# Side-chain swaps in a nanobody against a Bacillaceae DUF3219 protein

The target was a DUF3219 domain-containing protein from Bacillaceae: MPDEIVLDGESITVGSFKHEKIEGFHKISVVFPVTSEEYHRISTLLYKGTFAVFVPELDLSFRGTIQQYFTSITDLYKQGNVGEFTLSLIELKG

The starting binder was a nanobody (VHH): QVQLQESGGGLVQPGGSLRLSCAASGTGATVDDMGWYRQAPGKERELVASILGDYGFGYAESVEGRFTISRDNVKNTLYLQMNSLKPEDTAMYYCRDELSDSWGQGTQVTVSS

The predicted pose of the binder on its target:
Amino acid sequence: MPDEIVLDGESITVGSFKHEKIEGFHKISVVFPVTSEEYHRISTLLYKGTFAVFVPELDLSFRGTIQQYFTSITDLYKQGNVGEFTLSLIELKG
Amino acid sequence: QVQLQESGGGLVQPGGSLRLSCAASGTGATVDDMGWYRQAPGKERELVASILGDYGFGYAESVEGRFTISRDNVKNTLYLQMNSLKPEDTAMYYCRDELSDSWGQGTQVTVSS
């Protein structure tokens, strides 16, 4: 099961991964932890909205866009706080 | 340079509500990628709610269902509606513009009987 995705060259370690094809287009759904310290980096990356998506274990590449994003963030210490991002990306048509 | 000013804090009883505002100003200011953070006495600053453009928003587990983040792009203002407040929510609350990495000066929320 894949534990890494790469968005525009930025690696994200994921705790959950699902890949499906919808009408011939790729869709991935991932869940990954993000600390309060990492939130800035991750949010500025995701703000781009569209990415060259690569999943190394599957040798899967496509250009994708955010379909859905949610986050749940637990109470935090400086060093140990962990939020959870749920993110789905769908292949661009075109 | 982006400047952020929080308001709306205060003293409330447990179970009460407050609405925080964060007004963004300055050249290039937006409220597109924003976070509400809080810092309680003796603790580190923590993210409690976030908004990422039109893609969605998120909440810390401890506030989910009680806090609502929203924005008004015409007024360049970010909001945090805080309902069912608990003593554990007592903290200085800050907004952060993630795109410019700017912070407000904070507004104090105190929940006490």
């Amino acid at each position: 099961m894949p534990d890494e995705i790469v968005l525009d060259g930025e690696s994200i370690t994921v705790g959950s991964f699902k890949h499906e094809k919808i009408e011939g287009f790729h869709k991935i759904s991932v869940v990954f932890p993000v600390t309060s310290e990492e939130y800035h980096r991750i949010s500025t990356l995701l703000y781009k909205g569209t990415f060259a998506v690569f999943v190394p274990e599957l040798d899967l590449s496509f250009r994708g866009t955010i379909q859905q994003y949610f986050t749940s963030i637990t109470d935090l210490y400086k060093q140990g706080n962990v939020g959870e991002f749920t993110l789905s990306l769908i292949e661009l048509k075109g | 340079q982006v400047q952020l000013q929080e308001s709306g804090g205060g003293l409330v009883q447990p179970g009460g509500s407050l609405r925080l505002s964060c007004a963004a100003s300055g050249t290039g200011a937006t409220v597109d990628d924003m976070g509400w953070y809080r810092q309680a006495p003796g603790k580190e600053r923590e993210l409690v709610a976030s908004i990422l453009g039109d893609y969605g928003f998120g909440y810390a587990e401890s506030v989910e269902g009680r806090f609502t983040i929203s924005r008004d792009n015409v007024k360049n203002t970010l909001y945090l509606q805080m309902n069912s407040l608990k003593p554990e929510d007592t903290a200085m609350y800050y907004c952060r513009d993630e795109l410019s990495d700017s912070w407000g000066q904070g507004t104090q929320v105190t929940v006490s009987s």

The site on the target combined a helical face (Y39, H40, S43, T44 and L46 to K48), a strand running from I66 to T74, and the loop residues G49 and D75. Numbering is sequential along each chain and follows no antibody scheme. All structures and binding changes here were computed by a model, not measured.

## 1. Positions 33 and 55

The first mutant swapped D to L at position 33 in the binder's CDR1 and Y to R at position 55 in CDR2. The starting nanobody could not be placed reliably on the target, so the old contacts were unknown. Predicted binding was essentially unchanged. The mutant's placement was also uncertain, and the start remained the working design.

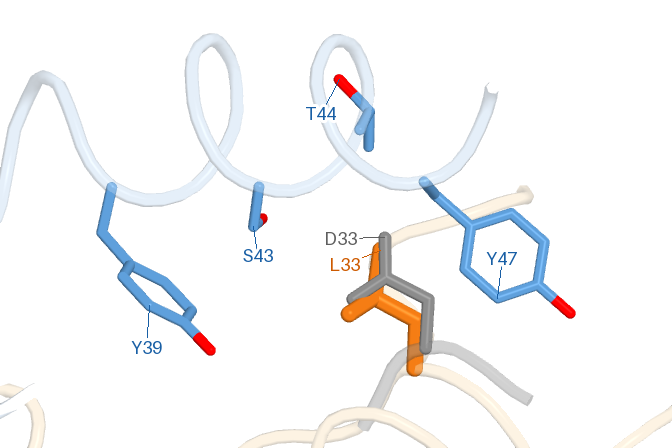
D to L at position 33, with the old side chain gray, the new one orange, and target Y39, S43, T44 and Y47 blue. Each close-up shows one of several predicted models, with close polar atoms joined by dashes; the discussion ignores those that don't recur across predictions.

## 2. Positions 33 and 55

Next came D to Y at position 33 and Y to G at position 55, again with no known contacts. The modelled interaction got weaker, and both swaps were dropped. No trustworthy structure emerged to explain why.

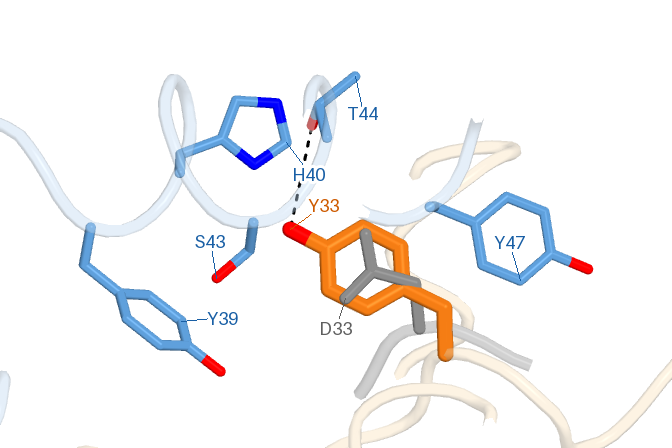
D to Y at position 33, beside target Y39, H40, S43, T44 and Y47.

## 3. Positions 33 and 53

Still on the unplaced starting design, D to F at position 33 was paired with G to R at position 53 in CDR2. The result was a predicted gain, and this became the working design.

The nanobody now had a defined position. Its F33 lay against target S43 and Y47, while R53 rested on that same tyrosine and hydrogen-bonded to its backbone. A phenyl ring and a long hydrogen-bond donor plausibly suited this helix, though neither swap could be credited alone.

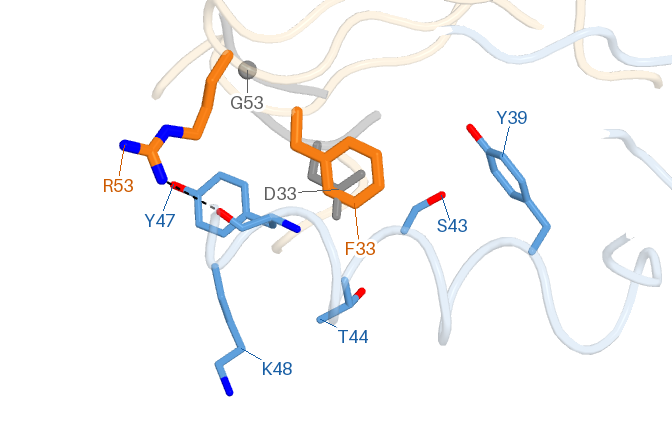
D to F at position 33 and G to R at position 53, with target S43, T44, Y47 and K48.

## 4. Positions 55 and 58

This mutant took Y to L at position 55 and G to E at position 58, both in CDR2. Y55 had touched target G49 and I66 and paired its backbone with Y69; G58 had only grazed target F70, T71 and I73.

Predicted binding was far weaker, and the mutant was discarded. Its orientation became uncertain. Perhaps leucine could not replace the ring, or glutamate crowded the target strand.

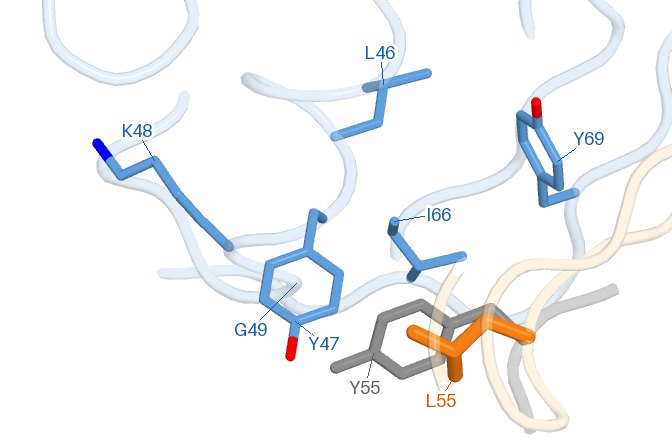
Y to L at position 55, overlaid on the earlier pose near target L46, G49, I66 and Y69.

## 5. Position 53

A single swap, R to Y at position 53, replaced the residue that leaned on target Y47 and bonded to its backbone. It was computed to be unfavorable, so arginine stayed. No dependable complex was found. Rigid tyrosine probably could not both cover the target ring and reach the backbone as flexible arginine did.

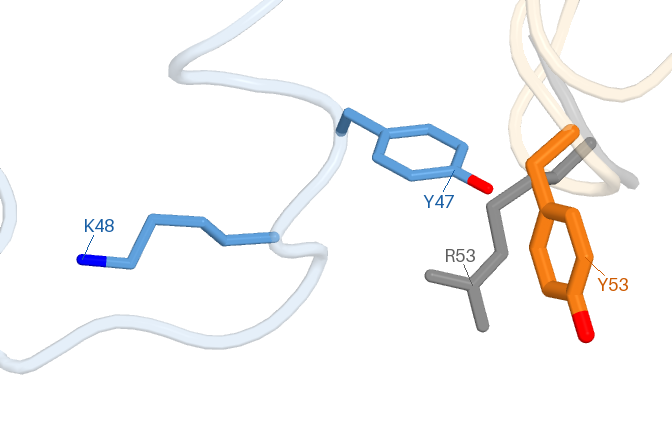
R to Y at position 53, next to target Y47 and K48.

## 6. Positions 52 and 57

In CDR2, L to N at position 52 accompanied F to Y at position 57. L52 had sat against target L46, Y47 and Y69, while F57 had skimmed target Y69, F70 and T71. The modelled interaction got much stronger, and both swaps were carried forward.

N52 stayed against target Y47 and Y69 and formed hydrogen bonds to Y69 and the S43 backbone. Y57 paired its main chain with target Y69 and T71, as in a β-sheet. Elsewhere, binder F33 reached target T44, R53 gained a bond to the target Y47 side chain, and Y55 bonded to the target L46 backbone. Binder Y37 lost contact with target Y77, and E98 lost its backbone bond to target H40.

The small amide may have satisfied polar groups between helix and strand, letting CDR2 settle closer, but this mutant did not separate the swaps.

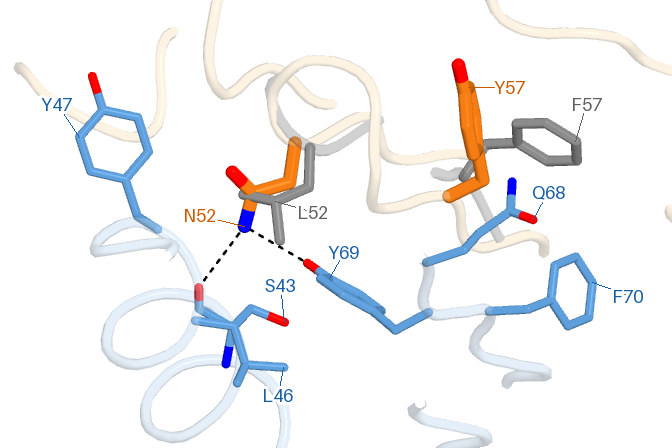
L to N at position 52 and F to Y at position 57, among target S43, L46, Y47, Y69 and F70.

## 7. Position 99

In CDR3, L to H at position 99 changed a residue lying against target Y47. By the model, the mutant was more likely to bind, and it became the working design. H99 touched the same tyrosine, while binder R53 lost its bond to that side chain. An imidazole may suit the aromatic neighbor, but the contacts did not explain the gain.

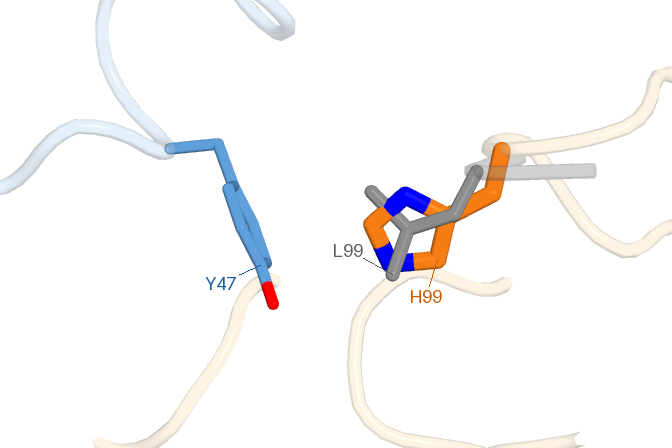
L to H at position 99, beside target Y47.

## 8. Positions 32 and 53

The swaps were D to W at position 32 in CDR1 and R to Q at position 53. Both old residues had pressed on target Y47, D32 bonding to its side chain and R53 to its backbone. A large predicted loss followed, and neither was kept. The binding mode was unresolved; tryptophan may have been too bulky, or glutamine too short.

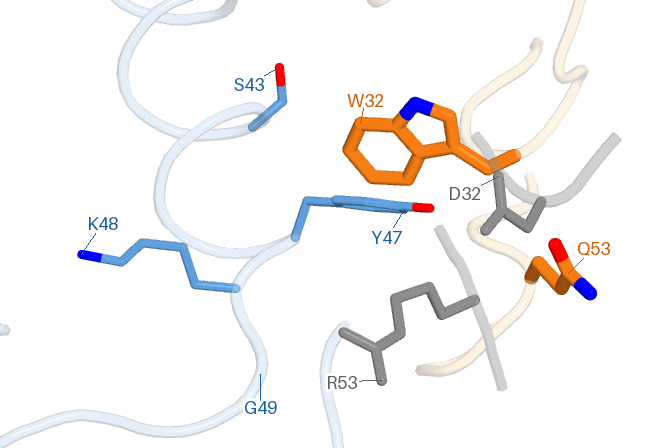
D to W at position 32 and R to Q at position 53, with target S43, Y47, K48 and G49.

## 9. Position 52

N to L at position 52 restored the original residue, removing the amide bonded to target Y69 and the S43 backbone. This was computed to be strongly unfavorable, and asparagine was retained.

Leucine still fitted against target L46, Y47 and Y69 but could not make those bonds. Binder Y55 also lost its bonds to the backbone of target L46, Y47 and G49. This isolated the value of N52 and suggested that it also helped position Y55.

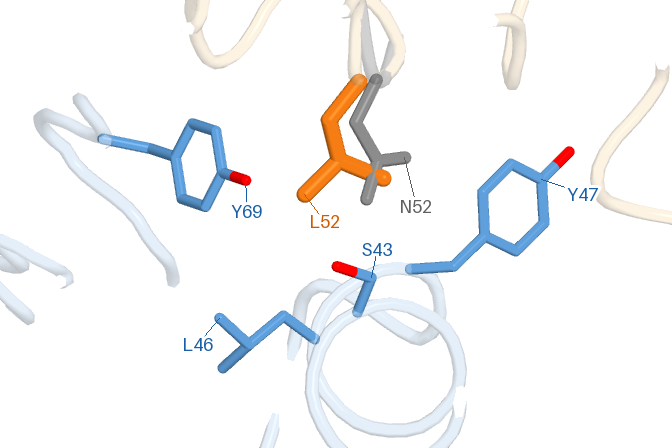
N to L at position 52, among target S43, L46, Y47 and Y69.

## 10. Positions 33 and 53

F to Y at position 33 came with R to W at position 53. F33 had covered target S43, T44 and Y47, and R53 had held that tyrosine's ring and backbone. The modelled interaction got much weaker, leaving the working design unchanged. The mutant could not be placed with confidence. As with tyrosine, a ring may have been a poor substitute for R53, though the added hydroxyl at 33 could also have mattered.

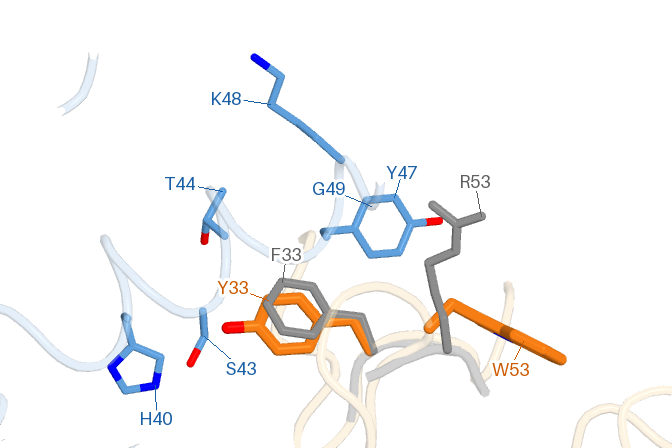
F to Y at position 33 and R to W at position 53, overlaid on the earlier pose near target S43, T44, Y47 and K48.

## 11. Positions 55 and 59

This CDR2 mutant combined Y to L at position 55 with Y to G at position 59. Y55 had nestled among target L46, G49, I66 and Y69, bonding to the backbone at the helix end. Y59 had lain on target F70 and paired its main chain with T71 and I73.

The model rated it far less likely to bind, and it was set aside. Its geometry was uncertain, but leucine lacks tyrosine's hydroxyl, and glycine probably loosened the strand pairing.

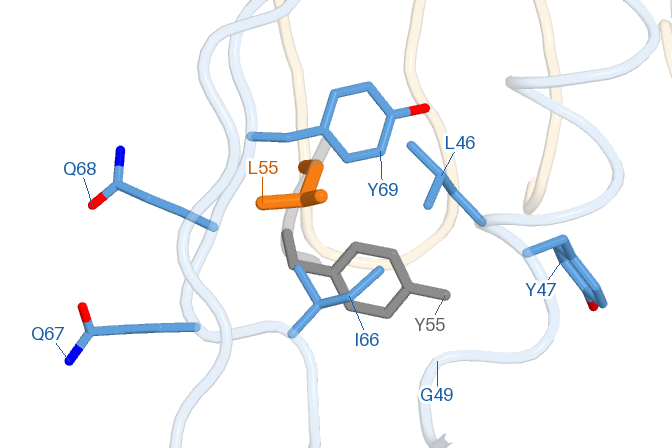
Y to L at position 55, superposed on the earlier pose beside target L46, Y47, G49, I66 and Y69.

## 12. Position 96

R to P at position 96 replaced a CDR3 residue hydrogen-bonded to target H40. The predicted loss was large, so R96 stayed. No clear docking remained. Besides removing that bond, proline may have distorted the base of CDR3.

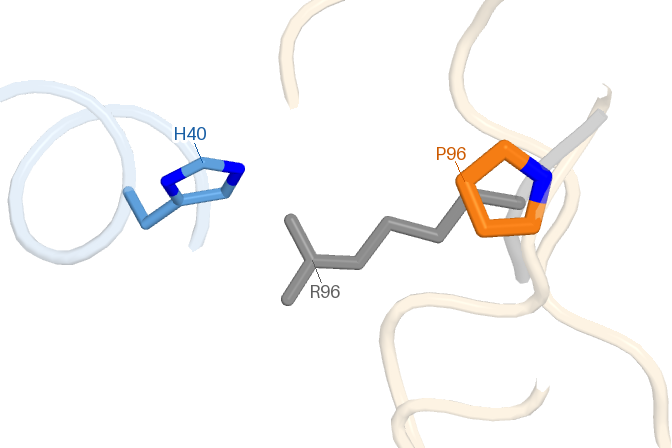
R to P at position 96, laid onto the earlier pose beside target H40.

## 13. Positions 33 and 53

F to K at position 33 and R to E at position 53 changed the ring on the target helix and the donor to the target Y47 backbone. Predicted binding was much weaker, and the pair was dropped. The complex was poorly defined. Lysine presumably lacked the flat surface needed, and glutamate cannot normally donate to a carbonyl.

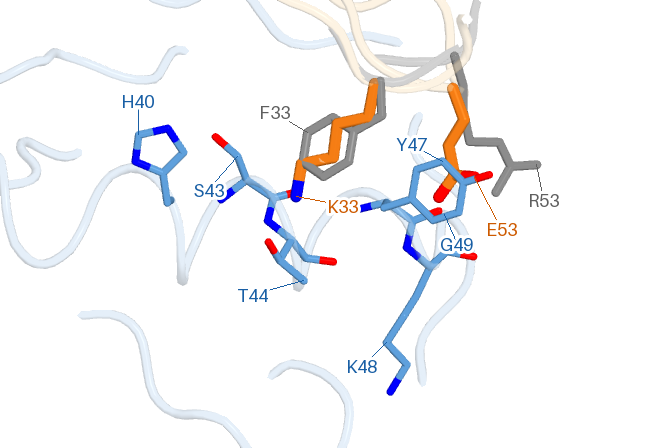
F to K at position 33 and R to E at position 53, with target S43, T44, Y47 and K48.

## 14. Positions 58 and 59

G to D at position 58 was joined by Y to W at position 59. G58 had brushed target T71 and I73, while Y59 had paired with their backbones and touched F70. The combination was computed to be highly unfavorable and was not kept.

Yet D58 contacted and hydrogen-bonded to target Y39 and T71, and W59 preserved the old contacts while adding target S72. The contacts alone did not explain the loss; burying a carboxylate may have cost more than its bonds repaid.

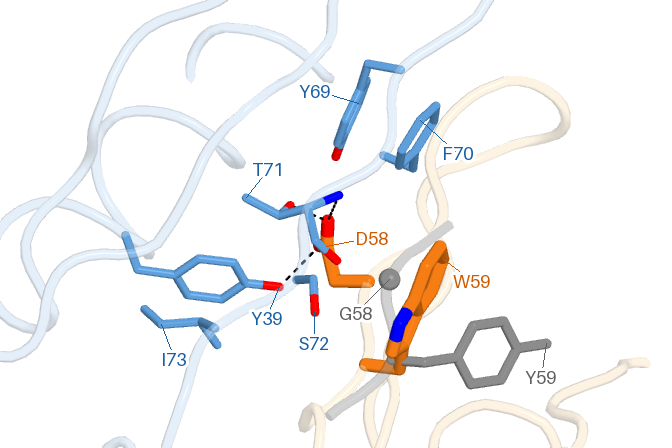
G to D at position 58 and Y to W at position 59, with target Y39, F70, T71, S72 and I73.

## 15. Positions 55 and 59

Y to W at position 55 and Y to F at position 59 altered the tyrosines at the target's helix end and on its F70, respectively. A large predicted loss left the working design as it was. New contacts could not be assigned, but an indole seemed unlikely to reproduce the hydroxyl bonds of Y55. The share due to position 59 was unknown.

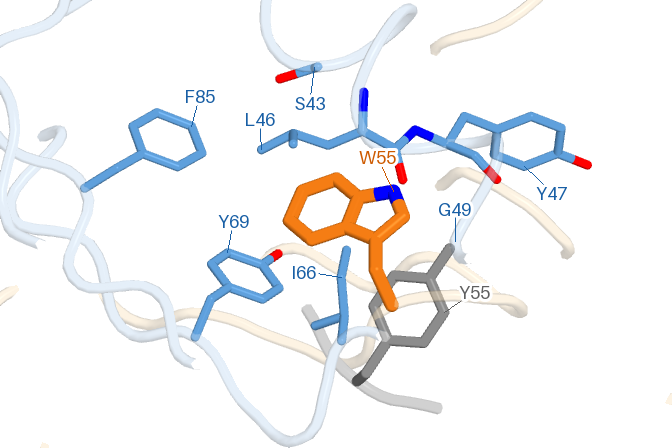
Y to W at position 55, among target L46, Y47, G49, I66, Y69 and F85.

## 16. Positions 33 and 55

Here F to P at position 33 accompanied Y to L at position 55. F33 had lain along the target helix, and Y55 had bridged helix and strand. The modelled interaction weakened sharply, and both aromatics were retained. The mutant had no settled orientation, possibly because both ring surfaces were gone or because proline reshaped CDR1.

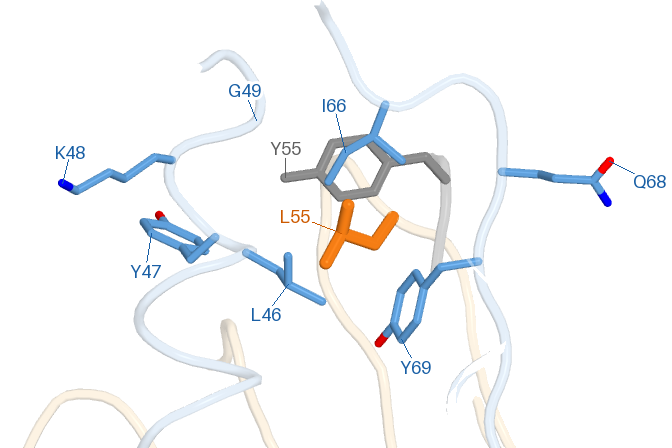
Y to L at position 55, with target L46, Y47, G49, I66 and Y69.

## 17. Positions 33 and 57

F to N at position 33 was combined with Y to F at position 57. F33 had contacted target S43, T44 and Y47; Y57 had paired with the backbone of target Y69 and T71. By the model, binding became far less likely, and neither swap was adopted. Placement was again unreliable. Asparagine may have covered too little of the helix, although a role for the Y57 hydroxyl could not be excluded.

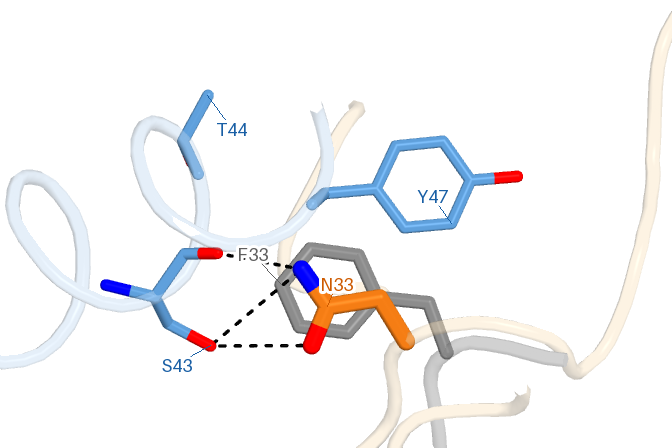
F to N at position 33, beside target S43, T44 and Y47.

## 18. Positions 52 and 55

N to Q at position 52 and Y to I at position 55 changed residues that each linked the target helix to its strand residue Y69. Predicted binding was far weaker, and the working design stood.

Q52 kept asparagine's contacts and added a bond to the target Y47 backbone. I55 still touched target I66 and paired with Y69 but no longer reached the helix end, and binder D32 let go of target Y47. Losing the tyrosine was the likelier cause, though the longer amide may have shifted the loops.

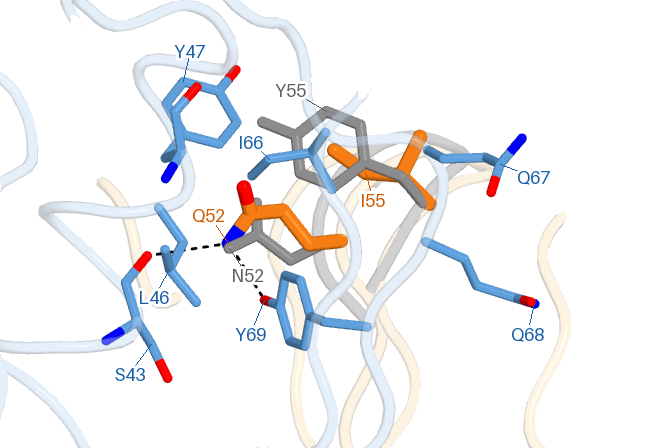
N to Q at position 52 and Y to I at position 55, with target S43, L46, Y47, I66 and Y69.

## What this target wants from a binder

The best design overall was mutant 7: QVQLQESGGGLVQPGGSLRLSCAASGTGATVDFMGWYRQAPGKERELVASINRDYGYGYAESVEGRFTISRDNVKNTLYLQMNSLKPEDTAMYYCRDEHSDSWGQGTQVTVSS

It carried D to F at position 33, L to N at position 52, G to R at position 53, F to Y at position 57 and L to H at position 99. Its interface was confidently modelled, and its predicted binding was far stronger than the start's.

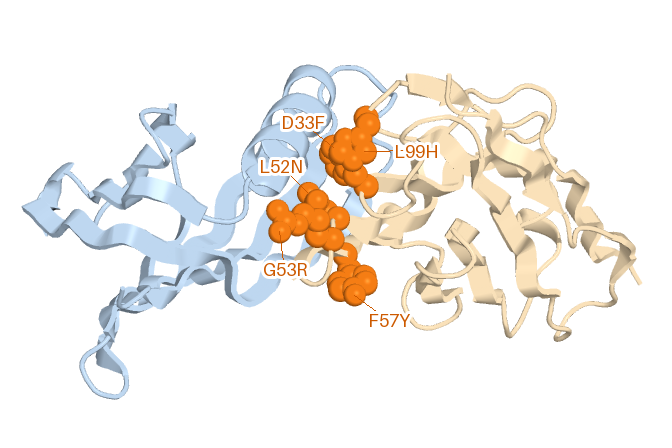
The final complex, with the target pale blue, the binder pale orange, and side chains differing from the start as orange spheres.

The predictions favored a binder that engaged helix and strand together. Around target Y47, they favored a phenyl ring at binder position 33, a long flexible donor at 53 and histidine at 99, alongside the original D32. Between helix and strand, they favored a small amide at 52 and a tyrosine at 55 whose hydroxyl reached the target backbone.

Binder Y55, Y57, Y59 and E61 paired their main chains with the target strand, with glycine retained at 58. Binder Y37, R96 and E98 hydrogen-bonded to target H40, while binder L47 and S50 met target Y39.

Single swaps argued against leucine at 52, tyrosine at 53 and proline at 96. Paired swaps, where blame was less certain, argued against replacing F33, Y55 or Y59, adding bulk at 32, or putting an acid at 58. Extra contacts alone did not ensure a predicted gain.